Scientist: The chemical problem here is a mixed surface. The target is P53 and DNA damage-regulated protein 1 from Chlamydomonadales, a group of green algae. At this site its strands present greasy side chains, W55, L56, L63 and L66, while charged ones, E38, K48, D51, K65, R70 and D78, sit close by. A binder has to cover the grease without burying a charge that has no partner.
The target sequence: MGTTMLKLQDALSETERLGERFLDVRAQMVALDKQRQENREALTAVRKQQDDKVWLQRGSTGLWKLPKQRAIEHLEQDQKHIDQQLDELTRELKKLTALLADKGAGPAVGPGMLNAMLHLRDTEAERDSDDEDD
The starting binder, 88 residues: SRRRRAVVIIPGRGSSSSAADLWRLQQAVARIAARSPGGLSPVDTLSALVRRFAPGNIVKLGEDDDDEEVLAGPDLPAFVAAVEEEAR

This is the structural model for those sequences.
Amino acid sequence: MGTTMLKLQDALSETERLGERFLDVRAQMVALDKQRQENREALTAVRKQQDDKVWLQRGSTGLWKLPKQRAIEHLEQDQKHIDQQLDELTRELKKLTALLADKGAGPAVGPGMLNAMLHLRDTEAERDSDDEDD
Amino acid sequence: SRRRRAVVIIPGRGSSSSAADLWRLQQAVARIAARSPGGLSPVDTLSALVRRFAPGNIVKLGEDDDDEEVLAGPDLPAFVAAVEEEAR
């Protein structure tokens, strides 16, 4: 009887931990998508600039005047890194969704929320037949 | 409505107050550039404002004037306020 109660406590704690991670991953993806959109707008603006130099934000309080072509390269490299991070987080979100559904916690996150998160990736049929490793 | 050309580009997220400060800066620089009798671009206008209101904060990253310049460590709210007053 005591072993069964310990297993139940462990399962509930794990479910809560997975749910917290799910929400954290979702928040990171929203922030990265916003940054990606801001970079896209910046690239459009830099390419339209008549001068051969531009000012960019550097950190929270700094400004960086640099050649236009180097600003484009910096922004494009940042976009590549953001895309890589979004891909990693999307894979993690799929794993968390499956684990939470397996524990019966899908309703706790909300079916509309889960469907919305999955539809951020509706252009990507990511299921290989044999990709169950972590 | 005035279309802002990129004179200051925000490639990522700062704090909410930093983003608001940079937006205000961009608008003020655009207003100053638009009324400049010499027709300075917004990029050159900001360069002149930095030299005027934050001259001790410029760090050059190269040997030539065409190299990169960094405005390091300014009091951003105070700098923005000074530029906005000039834009009035």

Colleague: Everything I can tell you about binding is a prediction, drawn from computed models of the two proteins together and not from measurement. In the starting model, one binder loop lays I9 on the target's A42, V46 and L56. The binder's second helix sets V43, L46 and V50 against W55. Its second strand pairs backbone to backbone with the target through E69 and L71, and E68 forms a salt bridge with R70.

Scientist: I'm worried V7L, in that first loop, might wreck binding. Should I be?

Colleague: No, it is predicted to leave binding about where it was. V7 only grazes the target's Q49 and W55, whereas L7 packs against W55. Meanwhile the binder's S18 loses its hydrogen bond to the backbone of S60, so a small gain and a small loss may cancel. The running best is still the starting design.

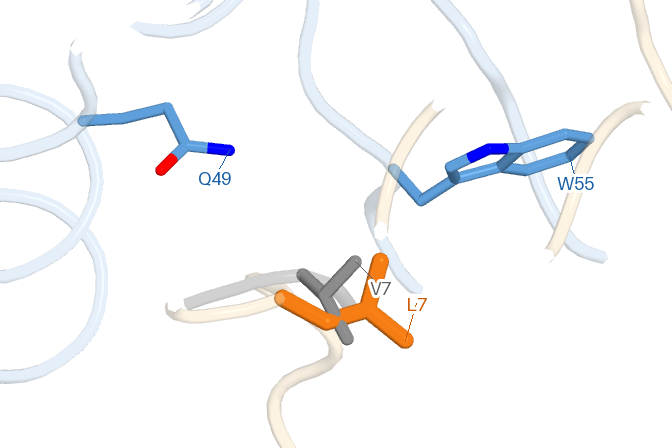
V7L, with the old side chain in gray, the new one in orange and the target's Q49 and W55 in blue. Throughout, dashed lines are the polar contacts of just the one model drawn; the text counts only contacts that most of the models share.

Scientist: Which direction does binding move with A6R+L46W, one swap in the loop and one in the second helix?

Colleague: Sharply downward, by prediction. A6 rests on the target's A45 and its backbone hydrogen-bonds to Q49; L46 packs on W55. The variant has no confidently modelled pose, so there are no new contacts to read. Both replacements are much larger, which may be the trouble, but the pair can't be split. Neither is kept.

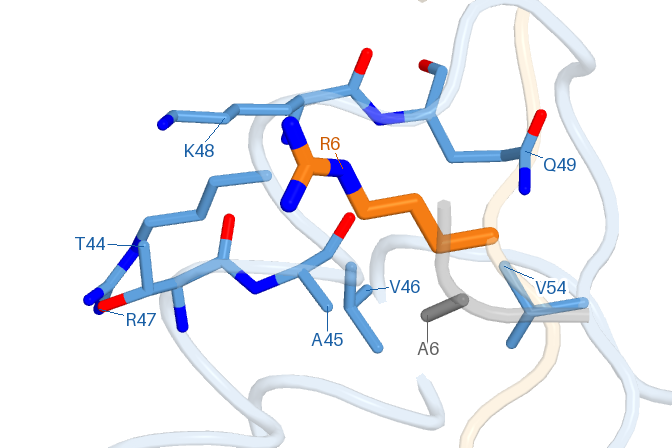
A6R laid onto the earlier design's pose, with the target's T44, A45, V46, R47, K48, Q49 and V54.

Scientist: Characterise the effect of L71Y+G73I on binding to the target. The first is in the second strand, the other just past it.

Colleague: Favourable: binding is predicted to improve. L71 packs on the target's L63 and pairs with its backbone. Y71 keeps that pairing and packs on W55 instead. G73 has no steady contact, while I73 packs on L63 and pairs with the backbone of T61. The added nonpolar surface probably helps, though the shares of the two swaps are unknown. Both carry forward into the running best.

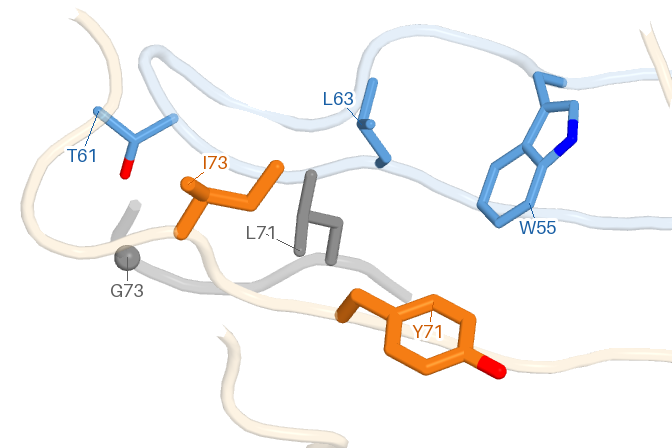
L71Y and G73I, with the target's W55, T61 and L63.

Scientist: Does E69M, in the same strand, weaken or strengthen the grip of this binder on the target?

Colleague: It weakens it, according to the predictions. Position 69 pairs with the backbone of the target's K65 before and after the swap. What disappears is a neighbour's contact, the hydrogen bond from the binder's E68 to W64. That may be part of the cost, but the contacts don't fully explain it. E69 stays.

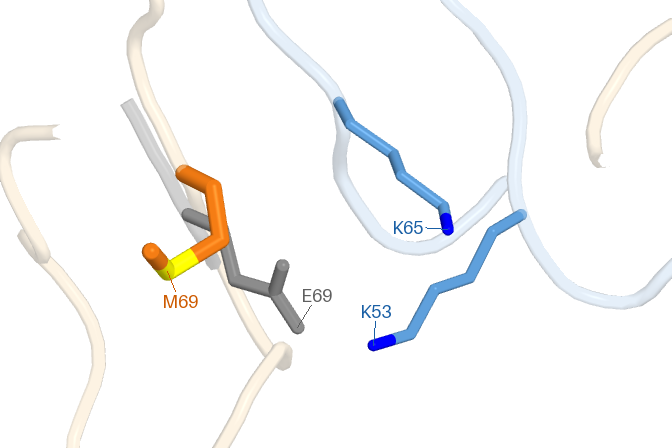
E69M, with the target's K53 and K65.

Scientist: Is L46K+R51Y, both in the second helix, likely to hurt the interaction with the target?

Colleague: Yes, the predicted harm is large. L46 packs on the target's W55, and R51 has no steady contact. Again the variant gets no trustworthy pose. A charged lysine is a poor stand-in for leucine against a greasy ring, which is a plausible reason, but R51Y came along and its part is unknown. The running best is unchanged.

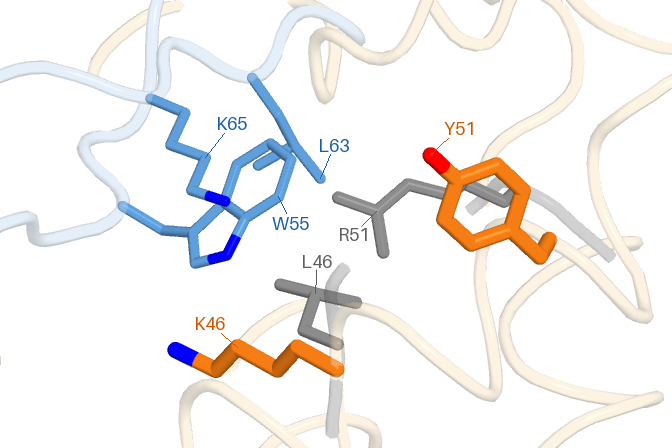
L46K and R51Y laid onto the earlier design's pose, with the target's W55, L63 and K65.

Scientist: Is S41Y, in the loop before that helix, expected to increase the affinity of the binder for the target?

Colleague: No; a large decrease is expected. S41 hydrogen-bonds to the target's D51, and with Y41 the model can't settle on a pose. Tyrosine also carries a hydroxyl, so its much greater size is the likelier problem. S41 stays.

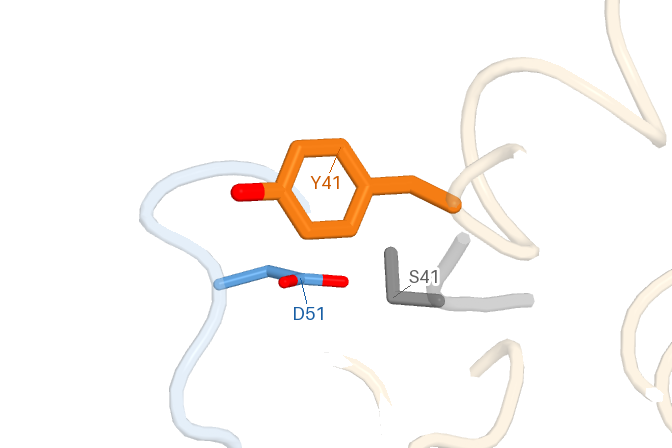
S41Y, with the target's D51.

Scientist: I'm worried I10K might wreck binding, since it puts a charge in the first loop. Should I be?

Colleague: No, it should enhance it, and by a wide margin in the predictions. I10 packs on the target's A42, V46 and L56 and pairs with the backbone of Q57. K10 gives that up for a salt bridge with E38. Around it, the binder's I9 adds A45 to its contacts, and V8 now packs on Q57 and L63. Matching a positive charge to E38 probably matters, along with the better-seated neighbours. K10 joins the running best.

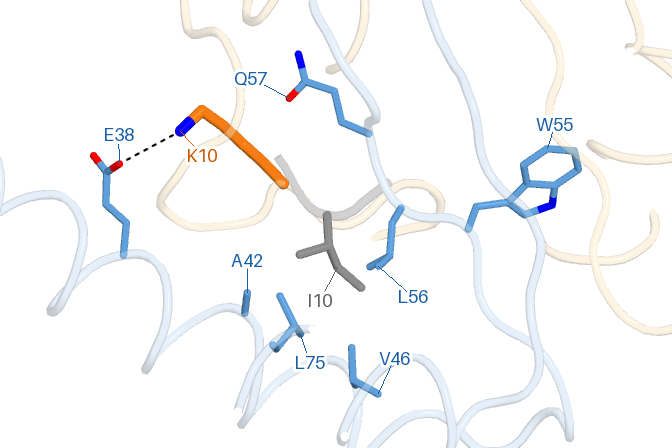
I10K, with the target's E38, A42, V46, W55, L56, Q57 and L75.

Scientist: Which direction does binding move with G14A, further along that loop?

Colleague: Upward, the models suggest. G14 scarcely meets the target's Q57, while A14 packs on it. Nearby, the binder's P11 reaches L56, R13 forms a salt bridge with D78, and the backbone of S15 pairs with G59. R13 drops a hydrogen bond to Q85. The extra methyl is small, so the gain may owe as much to these neighbours. A14 is carried forward.

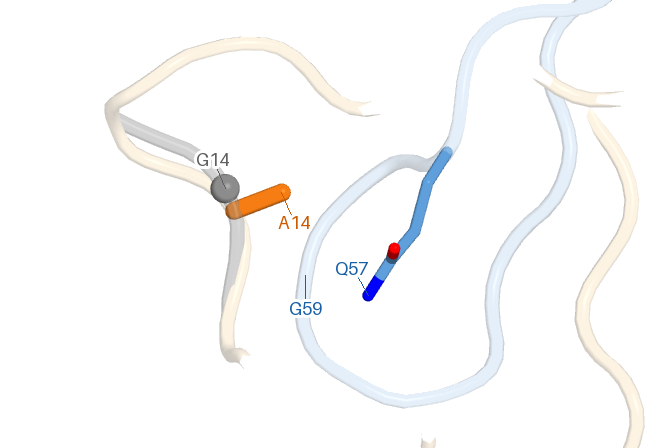
G14A, with the target's Q57 and G59.

Scientist: Characterise the effect of L22I, in the first helix.

Colleague: Neutral: binding is predicted to be essentially unaltered. L22 packs on the target's Q57, and I22 only brushes it. That contact seems to count for little. The running best keeps L22.

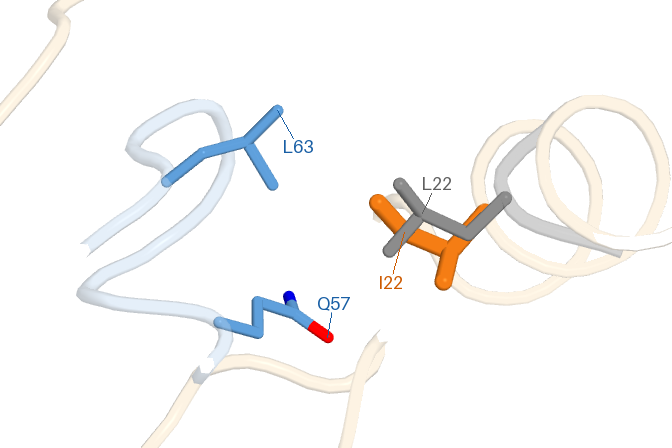
L22I, with the target's Q57 and L63.

Scientist: Does K10I+E68V weaken or strengthen the grip? It returns position 10 to isoleucine and changes the second strand too.

Colleague: It weakens it greatly, by prediction. K10 loses its salt bridge with the target's E38, and I10 packs on Q57. V68 still packs on L66 but gives up E68's salt bridge with R70 and its contacts with W64. The binder's I9 also loses L56 and its backbone pairing with Q57. K10I undoes a swap that helped on its own, so it probably contributes; how much E68V adds is unclear. Neither is kept.

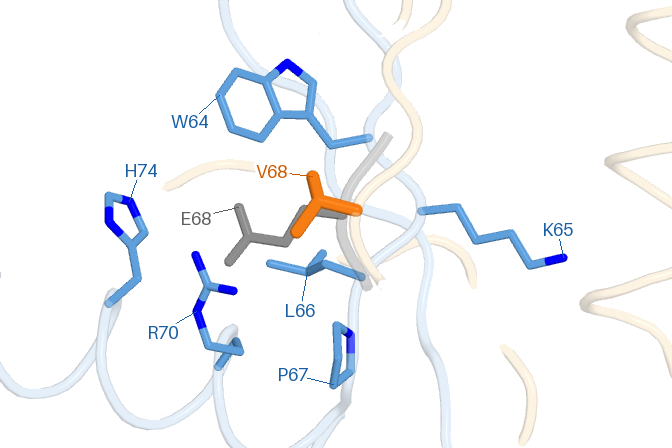
E68V, with the target's W64, K65, L66, P67, R70 and H74.

Scientist: Is L46H, by itself, likely to hurt the interaction with the target?

Colleague: Yes, severely, on the predictions. This time position 46 changes alone. L46 packs on the target's W55, and H46 leaves no confident pose. Histidine is more polar than leucine, which probably suits this greasy contact badly. L46 stays.

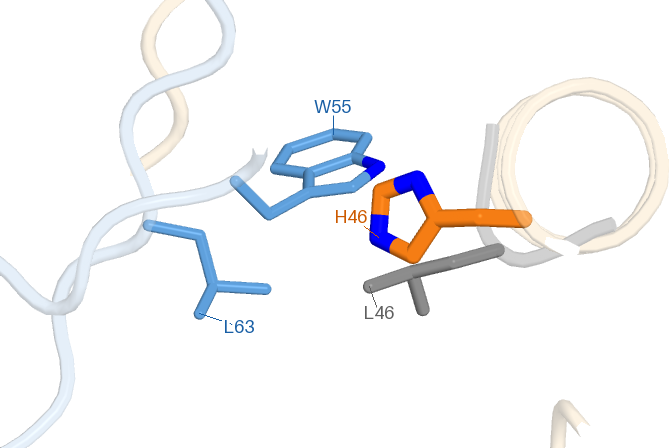
L46H laid onto the earlier design's pose, with the target's W55 and L63.

Scientist: Is V8N, in the first loop, expected to increase the affinity?

Colleague: No; a large decrease is expected. V8 packs on the target's Q57 and L63. N8 merely skims a scatter of residues, among them A42, W55 and L56. The binder's I9 loses A45, V46 and its backbone pairing with W55, and V7 moving onto W55 doesn't make up for it. A polar side chain is probably wrong for this nonpolar spot. V8 stays.

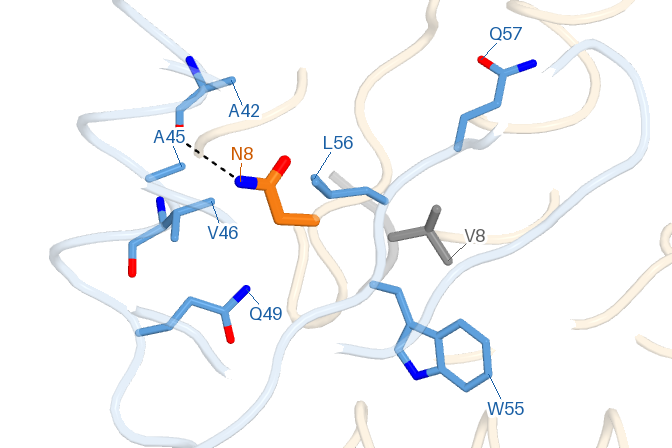
V8N, with the target's A42, A45, V46, Q49, W55, L56 and Q57.

Scientist: I'm worried A14T might wreck binding. Should I be?

Colleague: No, the predictions leave binding about level. T14 still packs on the target's Q57, as A14 does. R13 trades its salt bridge with D78 for packing on I82, and S15 loses its pairing with G59. Those losses might be expected to cost something, and the contacts don't show what offsets them. The running best keeps A14.

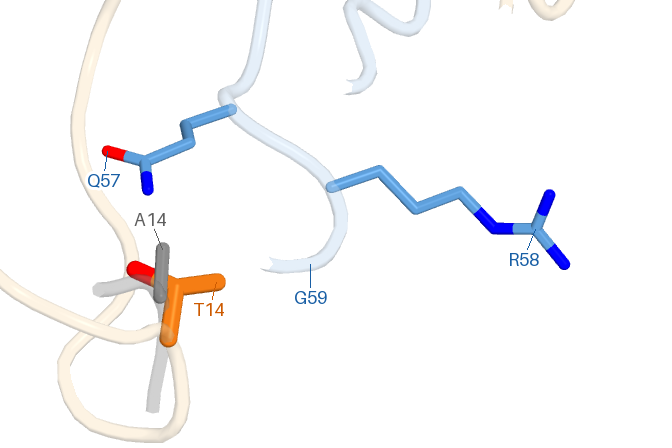
A14T, with the target's Q57, R58 and G59.

Scientist: Which direction does binding move with R5K, near the start of the chain?

Colleague: Nowhere much; it is predicted to stay flat. The R5 side chain hydrogen-bonds to the backbone of the target's K48, and K5 has no steady contact. The positive charge is the same, and the lost bond seems to be worth little. R5 stays.

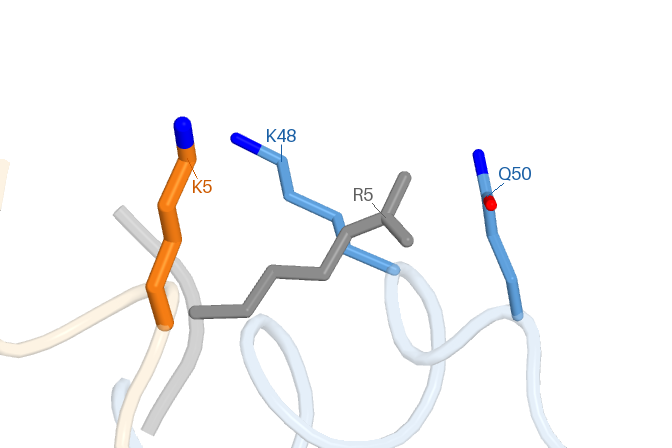
R5K, with the target's K48 and Q50.

Scientist: Characterise the effect of Y71I, in the second strand.

Colleague: Neutral: binding is predicted to hold about steady. I71 packs on the target's W55 and pairs with the backbone of L63, just as Y71 does. The binder's R13 loses its salt bridge with D78, without visible cost. Nonpolar bulk seems to be enough here, with no need for an aromatic ring. Y71 stays.

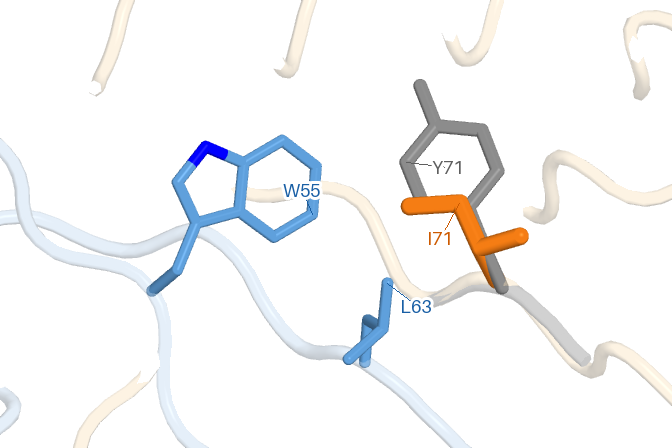
Y71I, with the target's W55 and L63.

Scientist: Does A14L+I73L weaken or strengthen the grip?

Colleague: It weakens it badly, by prediction. L14 loses its hold on the target's Q57, and beside it S15 loses its backbone bonds to Q57 and G59 and its packing on S60. L73 still packs on L63 and pairs with T61, though one further backbone bond to T61 goes. Most of the damage lies around position 14, where leucine may be too big, but the swaps weren't separated. Neither is kept.

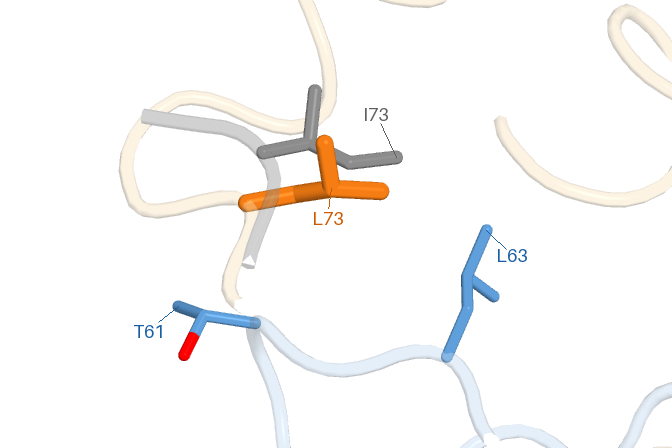
I73L, with the target's T61 and L63.

Scientist: Is S15P, in the same loop, likely to hurt the interaction with the target?

Colleague: Yes, very much so in the predictions. The backbone of S15 bonds to the target's Q57 and G59. P15 loses both and keeps only the packing on S60. Proline's ring limits backbone hydrogen bonding, which is the probable reason. S15 stays.

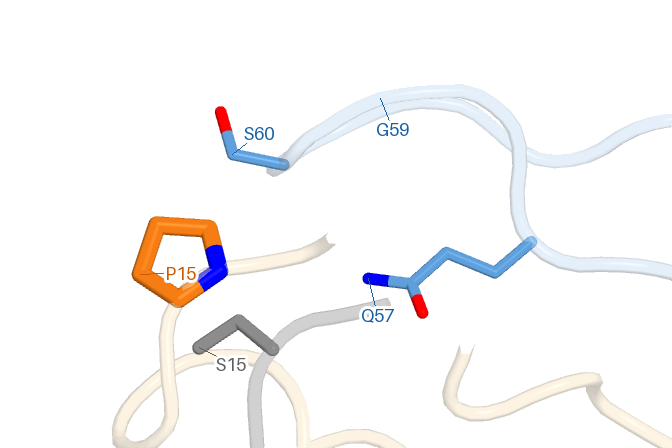
S15P, with the target's Q57, G59 and S60.

Scientist: Is E69K expected to increase the affinity of the binder for the target?

Colleague: No; no real change is expected. K69 pairs with the backbone of the target's K65 exactly as E69 does. Reversing the charge costs nothing visible, so charge can't be what made E69M worse. Perhaps this position simply prefers a polar side chain. The running best keeps E69.

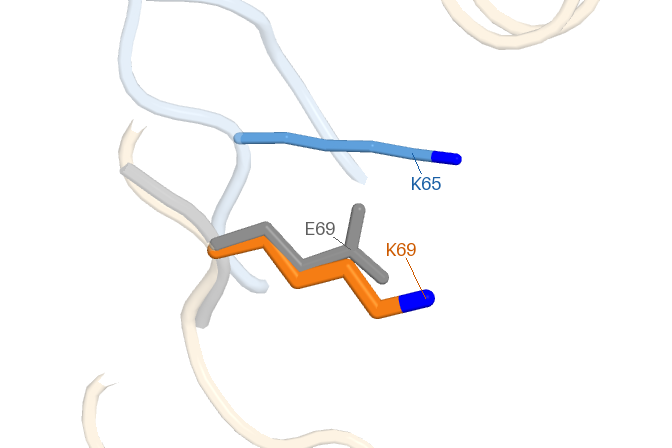
E69K, with the target's K65.

Scientist: I'm worried S15Y might wreck binding. Should I be?

Colleague: Yes, binding is predicted to worsen greatly. Y15 still packs on the target's S60 but loses the backbone bonds to Q57 and G59. The disturbance spreads along the loop: K10 loses its salt bridge with E38, and P11 leaves L56 and L75. Tyrosine's bulk is the likely cause. S15 stays.

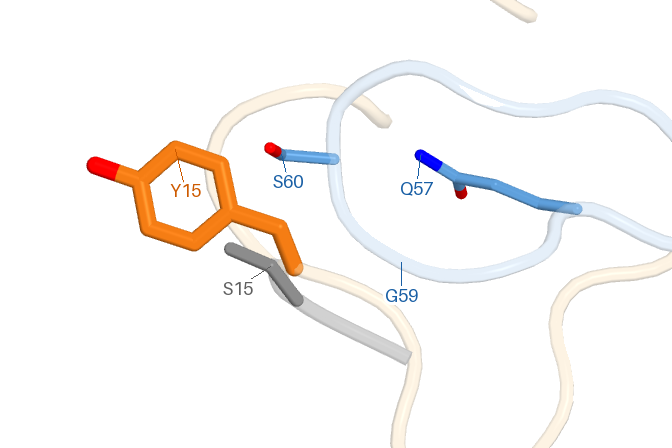
S15Y, with the target's Q57, G59 and S60.

Scientist: So where does the running best end up?

Colleague: It is the start plus L71Y, G73I, I10K and G14A, and it is predicted to bind far better than the start.
The final sequence: SRRRRAVVIKPGRASSSSAADLWRLQQAVARIAARSPGGLSPVDTLSALVRRFAPGNIVKLGEDDDDEEVYAIPDLPAFVAAVEEEAR

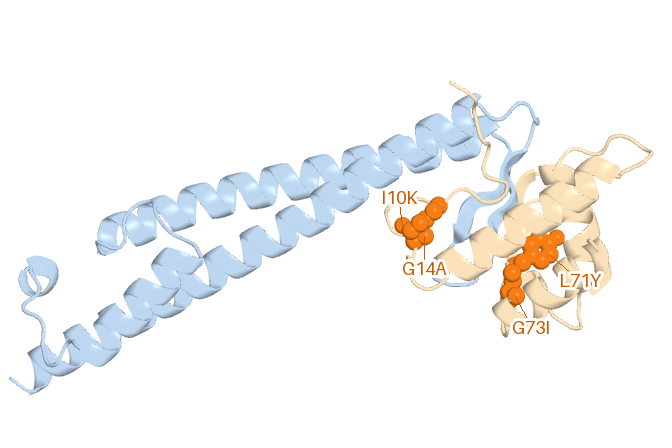
The whole final complex, with the target in pale blue, the binder in pale orange and the side chains that differ from the start as orange spheres.

Scientist: What does this target want from a binder, then?

Colleague: The predictions favor a loop that alternates grease and charge. Position 8 wants a nonpolar side chain near the target's L63, I9 covers A42, A45, V46 and L56, and position 10 wants a positive charge facing E38. Position 14 wants something small: alanine beats glycine and threonine matches it, while leucine is suspect, though it was tried only alongside I73L. Position 15 should stay small and keep its backbone free to bond with Q57 and G59, so avoid proline and tyrosine.

On the second helix, keep leucine at 46 against W55. Histidine fails there alone, and lysine and tryptophan fail in company. Just before that helix, keep a small serine at 41, near D51.

On the second strand, position 71 accepts tyrosine or isoleucine against W55. Isoleucine at 73 looks useful over L63, though it arrived together with L71Y. Position 69 tolerates either charge but not methionine. E68 faces R70 and is best left acidic, with some doubt, since its only replacement came with K10I.

Positions 5, 7 and 22 seem forgiving of similar side chains, so they offer little to gain from swaps like those tried here.